# An antibody against the arginine-rich helix of a copper chaperone

At the centre of this site stood an arginine, long, positively charged and able to donate several hydrogen bonds at once. It sat on a helix of a copper chaperone from Streptomycetaceae, with other arginines close by, a glycine-rich loop before it and a strand after it.

The target sequence: MDEIRYTVQGGDRAGGAGGIRRSLARVDGVHEVTVDPGARTVTVRGSDVEGQQIRAALAEAGYAVVDAAPC

The starting antibody Fv: VH: EVQLVESGGGLVKPGGSLRLSCAASGYTFSKYVIHWVRQAPGKGLEWIGYIIPKTGTTHYNEKFKTRFTISVDKAKNSAYLQMNSLRAEDTAVYYCTREESPDIGIAYWGQGTLVTVSS VL: DIQMTQSPSSLSASVGDRVTITCRASEDIDNELAWYQQKPGKVPKLLIYDADKLLTGVPSRFSGTGSGTDYTLTISSLQPEDVATYFCQQSYWKEVTFGQGTKLEIK

Modelled complex:
Amino acid sequence: MDEIRYTVQGGDRAGGAGGIRRSLARVDGVHEVTVDPGARTVTVRGSDVEGQQIRAALAEAGYAVVDAAPC
Amino acid sequence: EVQLVESGGGLVKPGGSLRLSCAASGYTFSKYVIHWVRQAPGKGLEWIGYIIPKTGTTHYNEKFKTRFTISVDKAKNSAYLQMNSLRAEDTAVYYCTREESPDIGIAYWGQGTLVTVSS
Amino acid sequence: DIQMTQSPSSLSASVGDRVTITCRASEDIDNELAWYQQKPGKVPKLLIYDADKLLTGVPSRFSGTGSGTDYTLTISSLQPEDVATYFCQQSYWKEVTFGQGTKLEIK
């Protein structure tokens, strides 16, 4: 079980925490998502999660990844 | 104009099977999640599950997971609901629906197709 | 499984009345709550998403409030065309659950 913290940047039309959670819930291997709006971070816990799929899901919710770090 | 047109409903006996179709038009089919929702006569709405057409990924209400299967044919811009082992309580109008976005959720509804399960 | 319970199951009100319908989730859904209107003989129509965000084209007399487990739809001044059944719907995480519906009629 891996845990990765993504620092994100939203554009003018970026959705809220619910949109992020729903988009990431649909990525294979994702088990838990924690959104911290104040720190602009999204923490993803999962197994065999492909980072490209996380970035694509966040982009669909209106967010670009600016950093990713293991926890 | 986004349009979703369900078909394939009808009368079926208990224990039978039926496949519903949803023809989608007016948008890029692969970009949006499709949900199936049903409504028994005079009753409320019941979510069945969704499919992500781009990847084929599905998720189901646990109540239906063993008997119902959602699929797509991207070449035909269509989604399907395969229903097996039908029971009287499965009698309902079945709706094909589409999300506007993960944030907004389900925003487009077909007109529905009636399935009647009766002896 | 998250259950959604609406109150009341039905109500009658007069044109111009303020109408309030409530929805309770069995656990915290972090504002991932929508409201739908289904007029007689019609398909459901989305009114509000994320608890309080009004879809474009929905009359401003409709509003949503709430957080955690308790959510409310308000019609500030009931109109004849608002006769419908109203459903709440949660979409927390992967699943969708609808409330049982509230049937609204004009006296």

Nothing here was measured in an assay; the structures and all the effects on binding were computed predictions. Antibody residues carry the label HC or LC, for heavy or light chain, and unlabelled residues belong to the target. Numbering runs sequentially along each chain.

That central arginine was R22, and at the start it was held by HC P102 and D103 and by LC E32, D50 and S91. Its neighbour R21 formed salt bridges with LC D30 and E32, while R26 paired with HC E99. LC W93 reached from the helix to the strand. Each variant was built on the current lead and compared with it.

## The heavy chain along the helix

There was reason to expect that HC Y50→R would weaken binding. The tyrosine, in CDR-H2, had rested against R26, and the arginine put one positive charge beside another. HC H59 picked up a contact with R26, but that apparently did not make up for the repulsion.

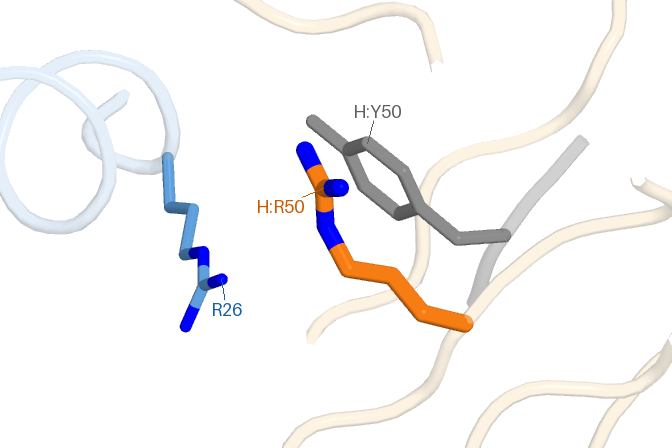
HC Y50→R beside target R26, with the old side chain in gray, the new one in orange and the target in blue. Here and below, any dashes link polar atoms that lie close in one sampled model; a bond that most other predictions lack is treated as absent in the text.

HC K54→R made predicted binding stronger. Neither the lysine nor the arginine at this CDR-H2 position kept a lasting contact with the target, so the contacts left the gain unexplained. This variant became the current lead, and HC R54 was carried forward.

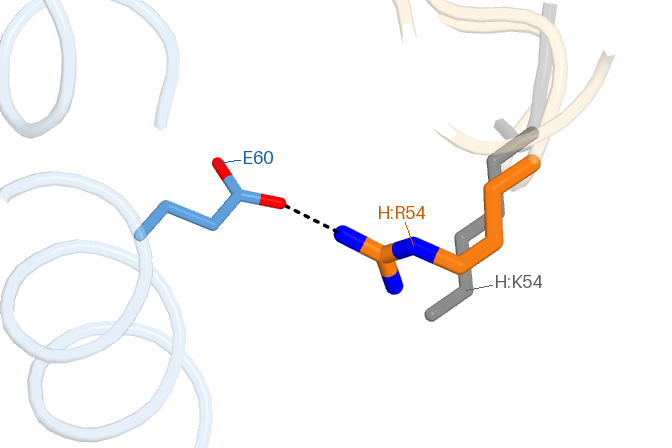
HC K54→R, shown with target E60.

Taken as a pair, HC P102→F + LC D50→N was predicted to bind far less tightly than the current lead. The proline, in CDR-H3, had fitted against G19 and S23, with a backbone hydrogen bond to R22. The aspartate, in CDR-L2, only brushed R22 in the lead. With both replaced, the model could not place the antibody reliably. A bulky ring may have crowded the helix, but the two mutations could not be separated.

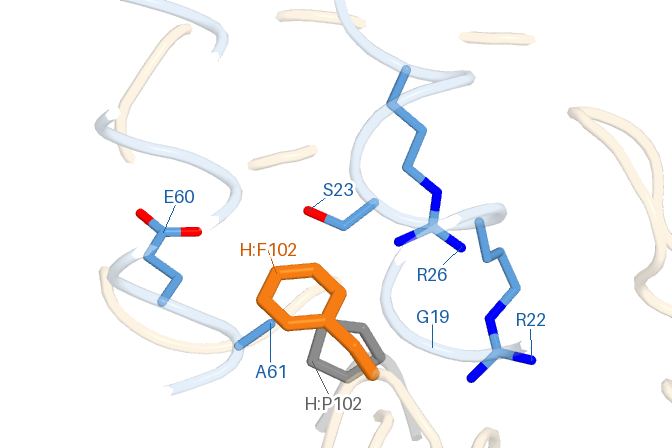
HC P102→F with target G19, R22, S23, R26, E60 and A61.

The HC Y50→M + LC D30→R variant was a worse binder in the prediction. Methionine still lay against R26, as tyrosine had. In CDR-L1, however, a salt bridge to R21 gave way to a meeting of positive charges. Hydrogen bonds from LC E32 to the G18 backbone and from the LC S91 backbone to R22 also disappeared. The charge reversal was a plausible culprit, though it was not tested alone.

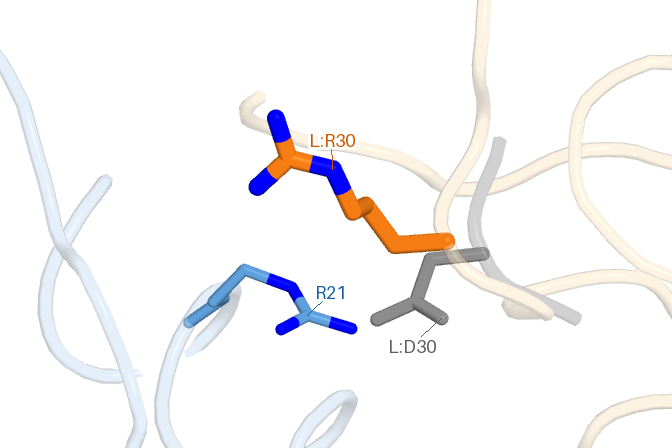
LC D30→R with target R21.

In silico, HC T57→Y lowered affinity sharply. This CDR-H2 threonine had only grazed R26, yet with tyrosine there, no dependable arrangement of the complex emerged. Perhaps the ring needed more room than was available; such a slight original contact explained little.

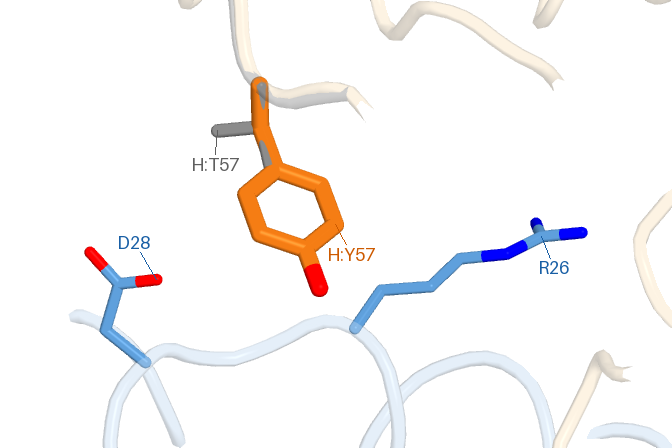
HC T57→Y laid onto the earlier design's pose, with target R26 and D28.

## CDR-L3 and the loop beside it

There was reason to expect much weaker binding from LC Y92→D. The tyrosine had leaned on R21, and with aspartate the model lost confidence in how the proteins met. An acid near an arginine sounds attractive, but arginine also offers a flat face and a hydrocarbon stem, which a ring probably covered better.

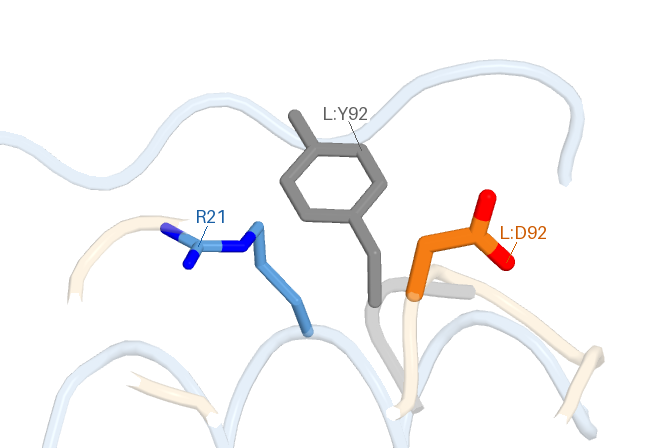
LC Y92→D with target R21.

LC W93→V made computed binding far weaker. The tryptophan had spread across R21 and A25 on the helix and onward over V30, H31, E32 and V33. Valine merely skimmed R22 and A25, and LC E32 lost its hydrogen bond to the G18 backbone. A small branched side chain seemed unable to span this surface.

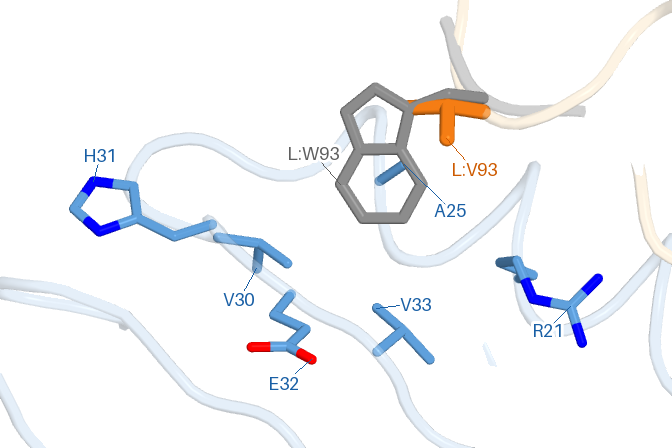
LC W93→V with target R21, A25, V30, H31, E32 and V33.

Taken together, HC D103→Y + LC K94→L was expected to bind less tightly than the current lead. In CDR-H3, tyrosine kept the backbone hydrogen bond to R22 and touched G15, G19 and A61, but gave up the aspartate's hydrogen bond to the G16 backbone. In CDR-L3, leucine kept the lysine's contact with A25 and added R26. The extra packing may not have repaid the lost polar bond, although neither mutation was isolated.

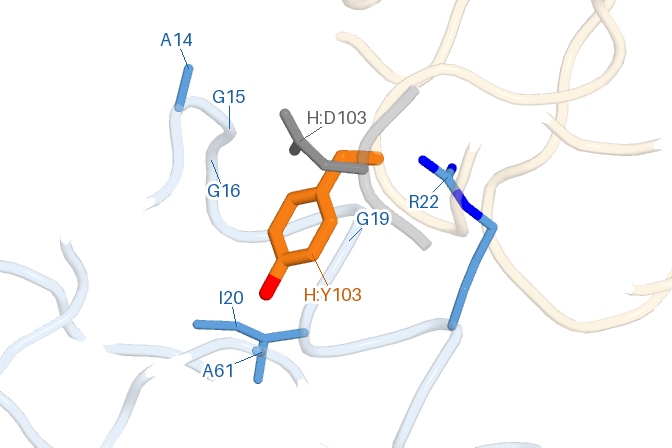
HC D103→Y with target A14, G15, G16, G19, I20, R22 and A61.

Against this target, LC W93→L was a worse binder by prediction. Leucine held on to R21 and A25 but let go of the stretch from V30 to V33. The loss was milder than with valine, which suggested that reach mattered here, beyond simple hydrophobicity.

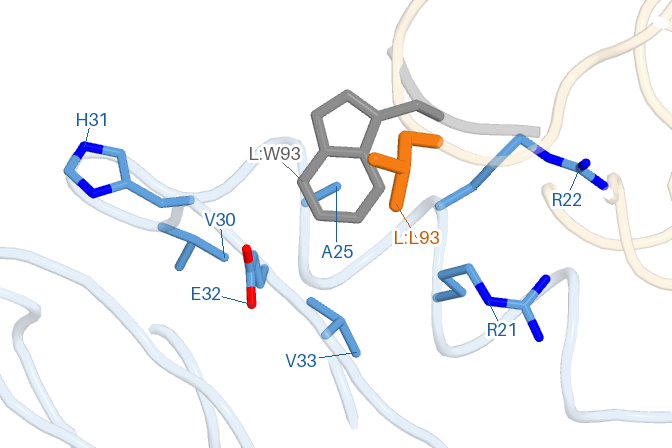
LC W93→L with target R21, R22, A25, V30, H31, E32 and V33.

## Around the arginines

In silico, LC D30→Y cut affinity steeply. It removed the acid that paired with R21, and the model found no convincing placement for the antibody. Read alongside the arginine tried here earlier, this suggested that the position called for a negative charge.

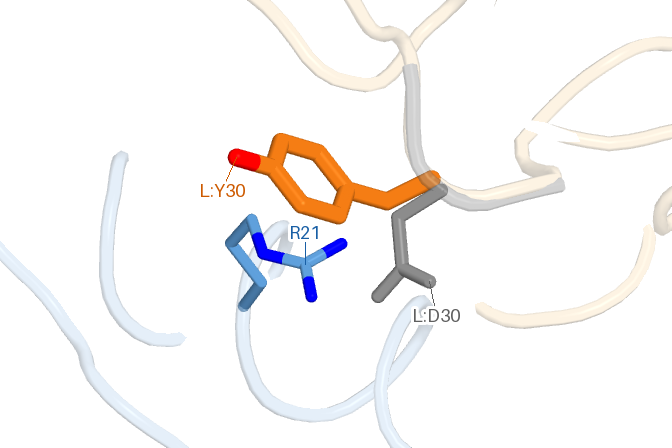
LC D30→Y laid onto the earlier design's pose, with target R21.

There was reason to expect that HC Y50→E + HC E99→F would make binding much weaker. In the lead, R26 had a ring from CDR-H2 to rest on and a salt bridge from CDR-H3. The variant exchanged those roles, and the complex became uncertain. Where each group sat seemed to matter, though the blame could not be divided.

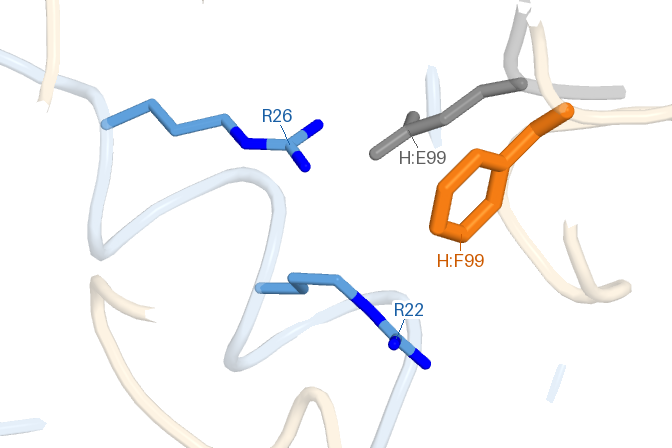
HC E99→F laid onto the earlier design's pose, with target R22 and R26.

LC D30→E left predicted binding about the same. Glutamate preserved the salt bridge and added some packing against R21, while HC D103 came into contact with G15. Charge therefore seemed more important than length. The current lead kept its aspartate.

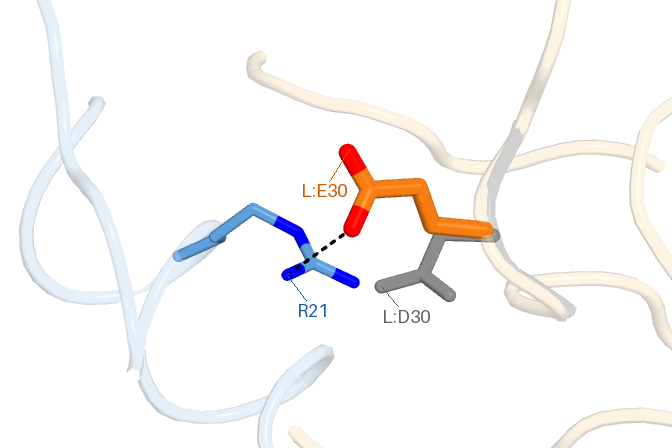
LC D30→E with target R21.

Taken alone, HC P102→D was predicted to bind far less tightly than the current lead. Proline had nestled against G19 and S23 while its backbone bonded to R22; with aspartate, no trustworthy binding geometry was found. Since the variant containing phenylalanine had also fared badly, proline's compact shape and its restraint on the loop were probably both useful.

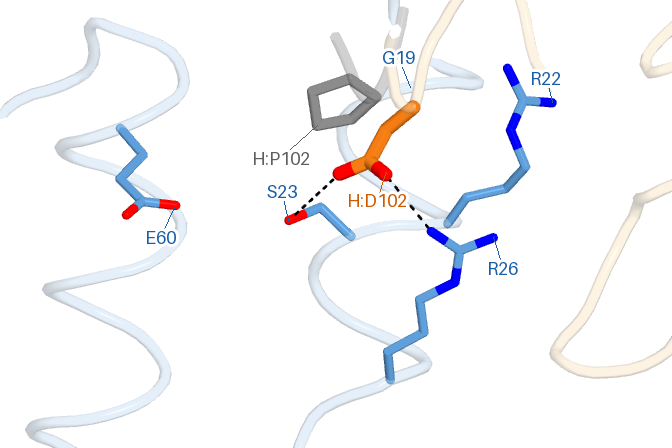
HC P102→D with target G19, R22, S23, R26 and E60.

The LC D30→E + LC Y92→Q variant was modelled as a worse binder. Glutamate again paired with R21, but glutamine did not maintain the tyrosine's contact with it, and LC W93 slipped away from R21 and V30. Because the glutamate alone had been neutral, the loss pointed to the glutamine. The tyrosine may have helped to seat its tryptophan neighbour.

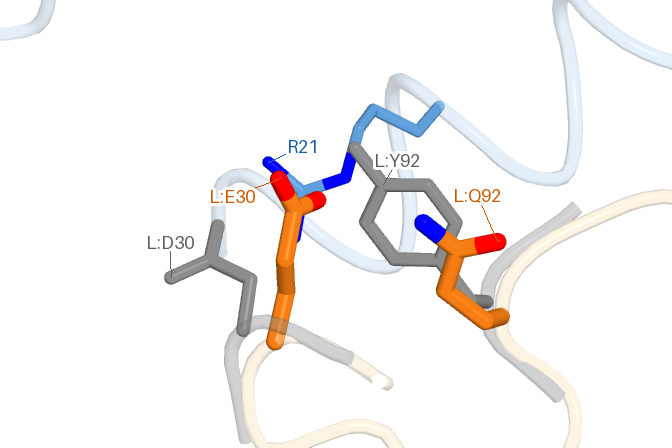
LC D30→E + LC Y92→Q with target R21.

In silico, HC T55→S + LC E32→S raised affinity. HC position 55, in CDR-H2, made no persistent target contact before or after. In CDR-L1, the glutamate had formed salt bridges with R21 and R22, and had both touched G18 and hydrogen-bonded to its backbone. Serine traded all this for a hydrogen bond to R21, and the LC Y92 backbone gained one to R21 as well. A smaller side chain may have let R21 settle differently, but neither mutation could claim the credit alone. Both were carried forward.

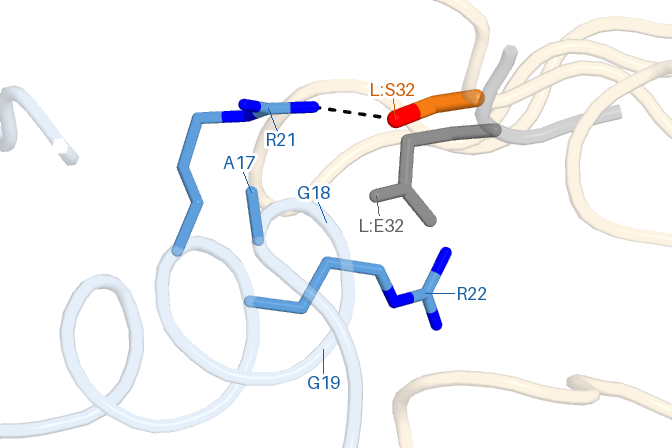
LC E32→S with target A17, G18, G19, R21 and R22.

## What the site asked for

The best design overall combined HC K54→R + HC T55→S + LC E32→S. Its predicted binding was far better than that of the starting antibody, with moderate confidence in the modelled interface.

Its sequence: VH: EVQLVESGGGLVKPGGSLRLSCAASGYTFSKYVIHWVRQAPGKGLEWIGYIIPRSGTTHYNEKFKTRFTISVDKAKNSAYLQMNSLRAEDTAVYYCTREESPDIGIAYWGQGTLVTVSS VL: DIQMTQSPSSLSASVGDRVTITCRASEDIDNSLAWYQQKPGKVPKLLIYDADKLLTGVPSRFSGTGSGTDYTLTISSLQPEDVATYFCQQSYWKEVTFGQGTKLEIK

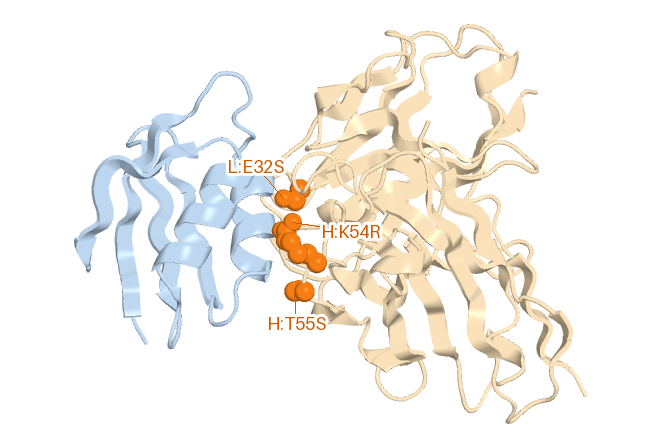
The whole final complex, with the target in pale blue, the antibody in pale orange and the side chains that differ from the start as orange spheres.

The predictions favored meeting the arginines with both charge and shape. For R21, that meant an acid of either length at LC 30 and an aromatic ring at LC 92, with serine at LC 32 in the best combination. R26 was served by HC E99 and the packing of HC Y50 and I52, while R22 was held by LC S91 and the backbone of HC P102.

They also favored the broad ring of tryptophan at LC 93, bridging helix and strand, and proline at HC 102. Aspartate at HC 103 bonded to the glycine-rich loop, though its replacement was tried only in a pair. Arginine at HC 54 helped for reasons the contacts did not reveal.

What the predictions argued against was positive charge facing R21 or R26, a bulky ring at HC 57 or LC 30, and a smaller side chain at LC 92 or 93. Even on so basic a surface, they did not favor trading a well-fitted ring for another acid.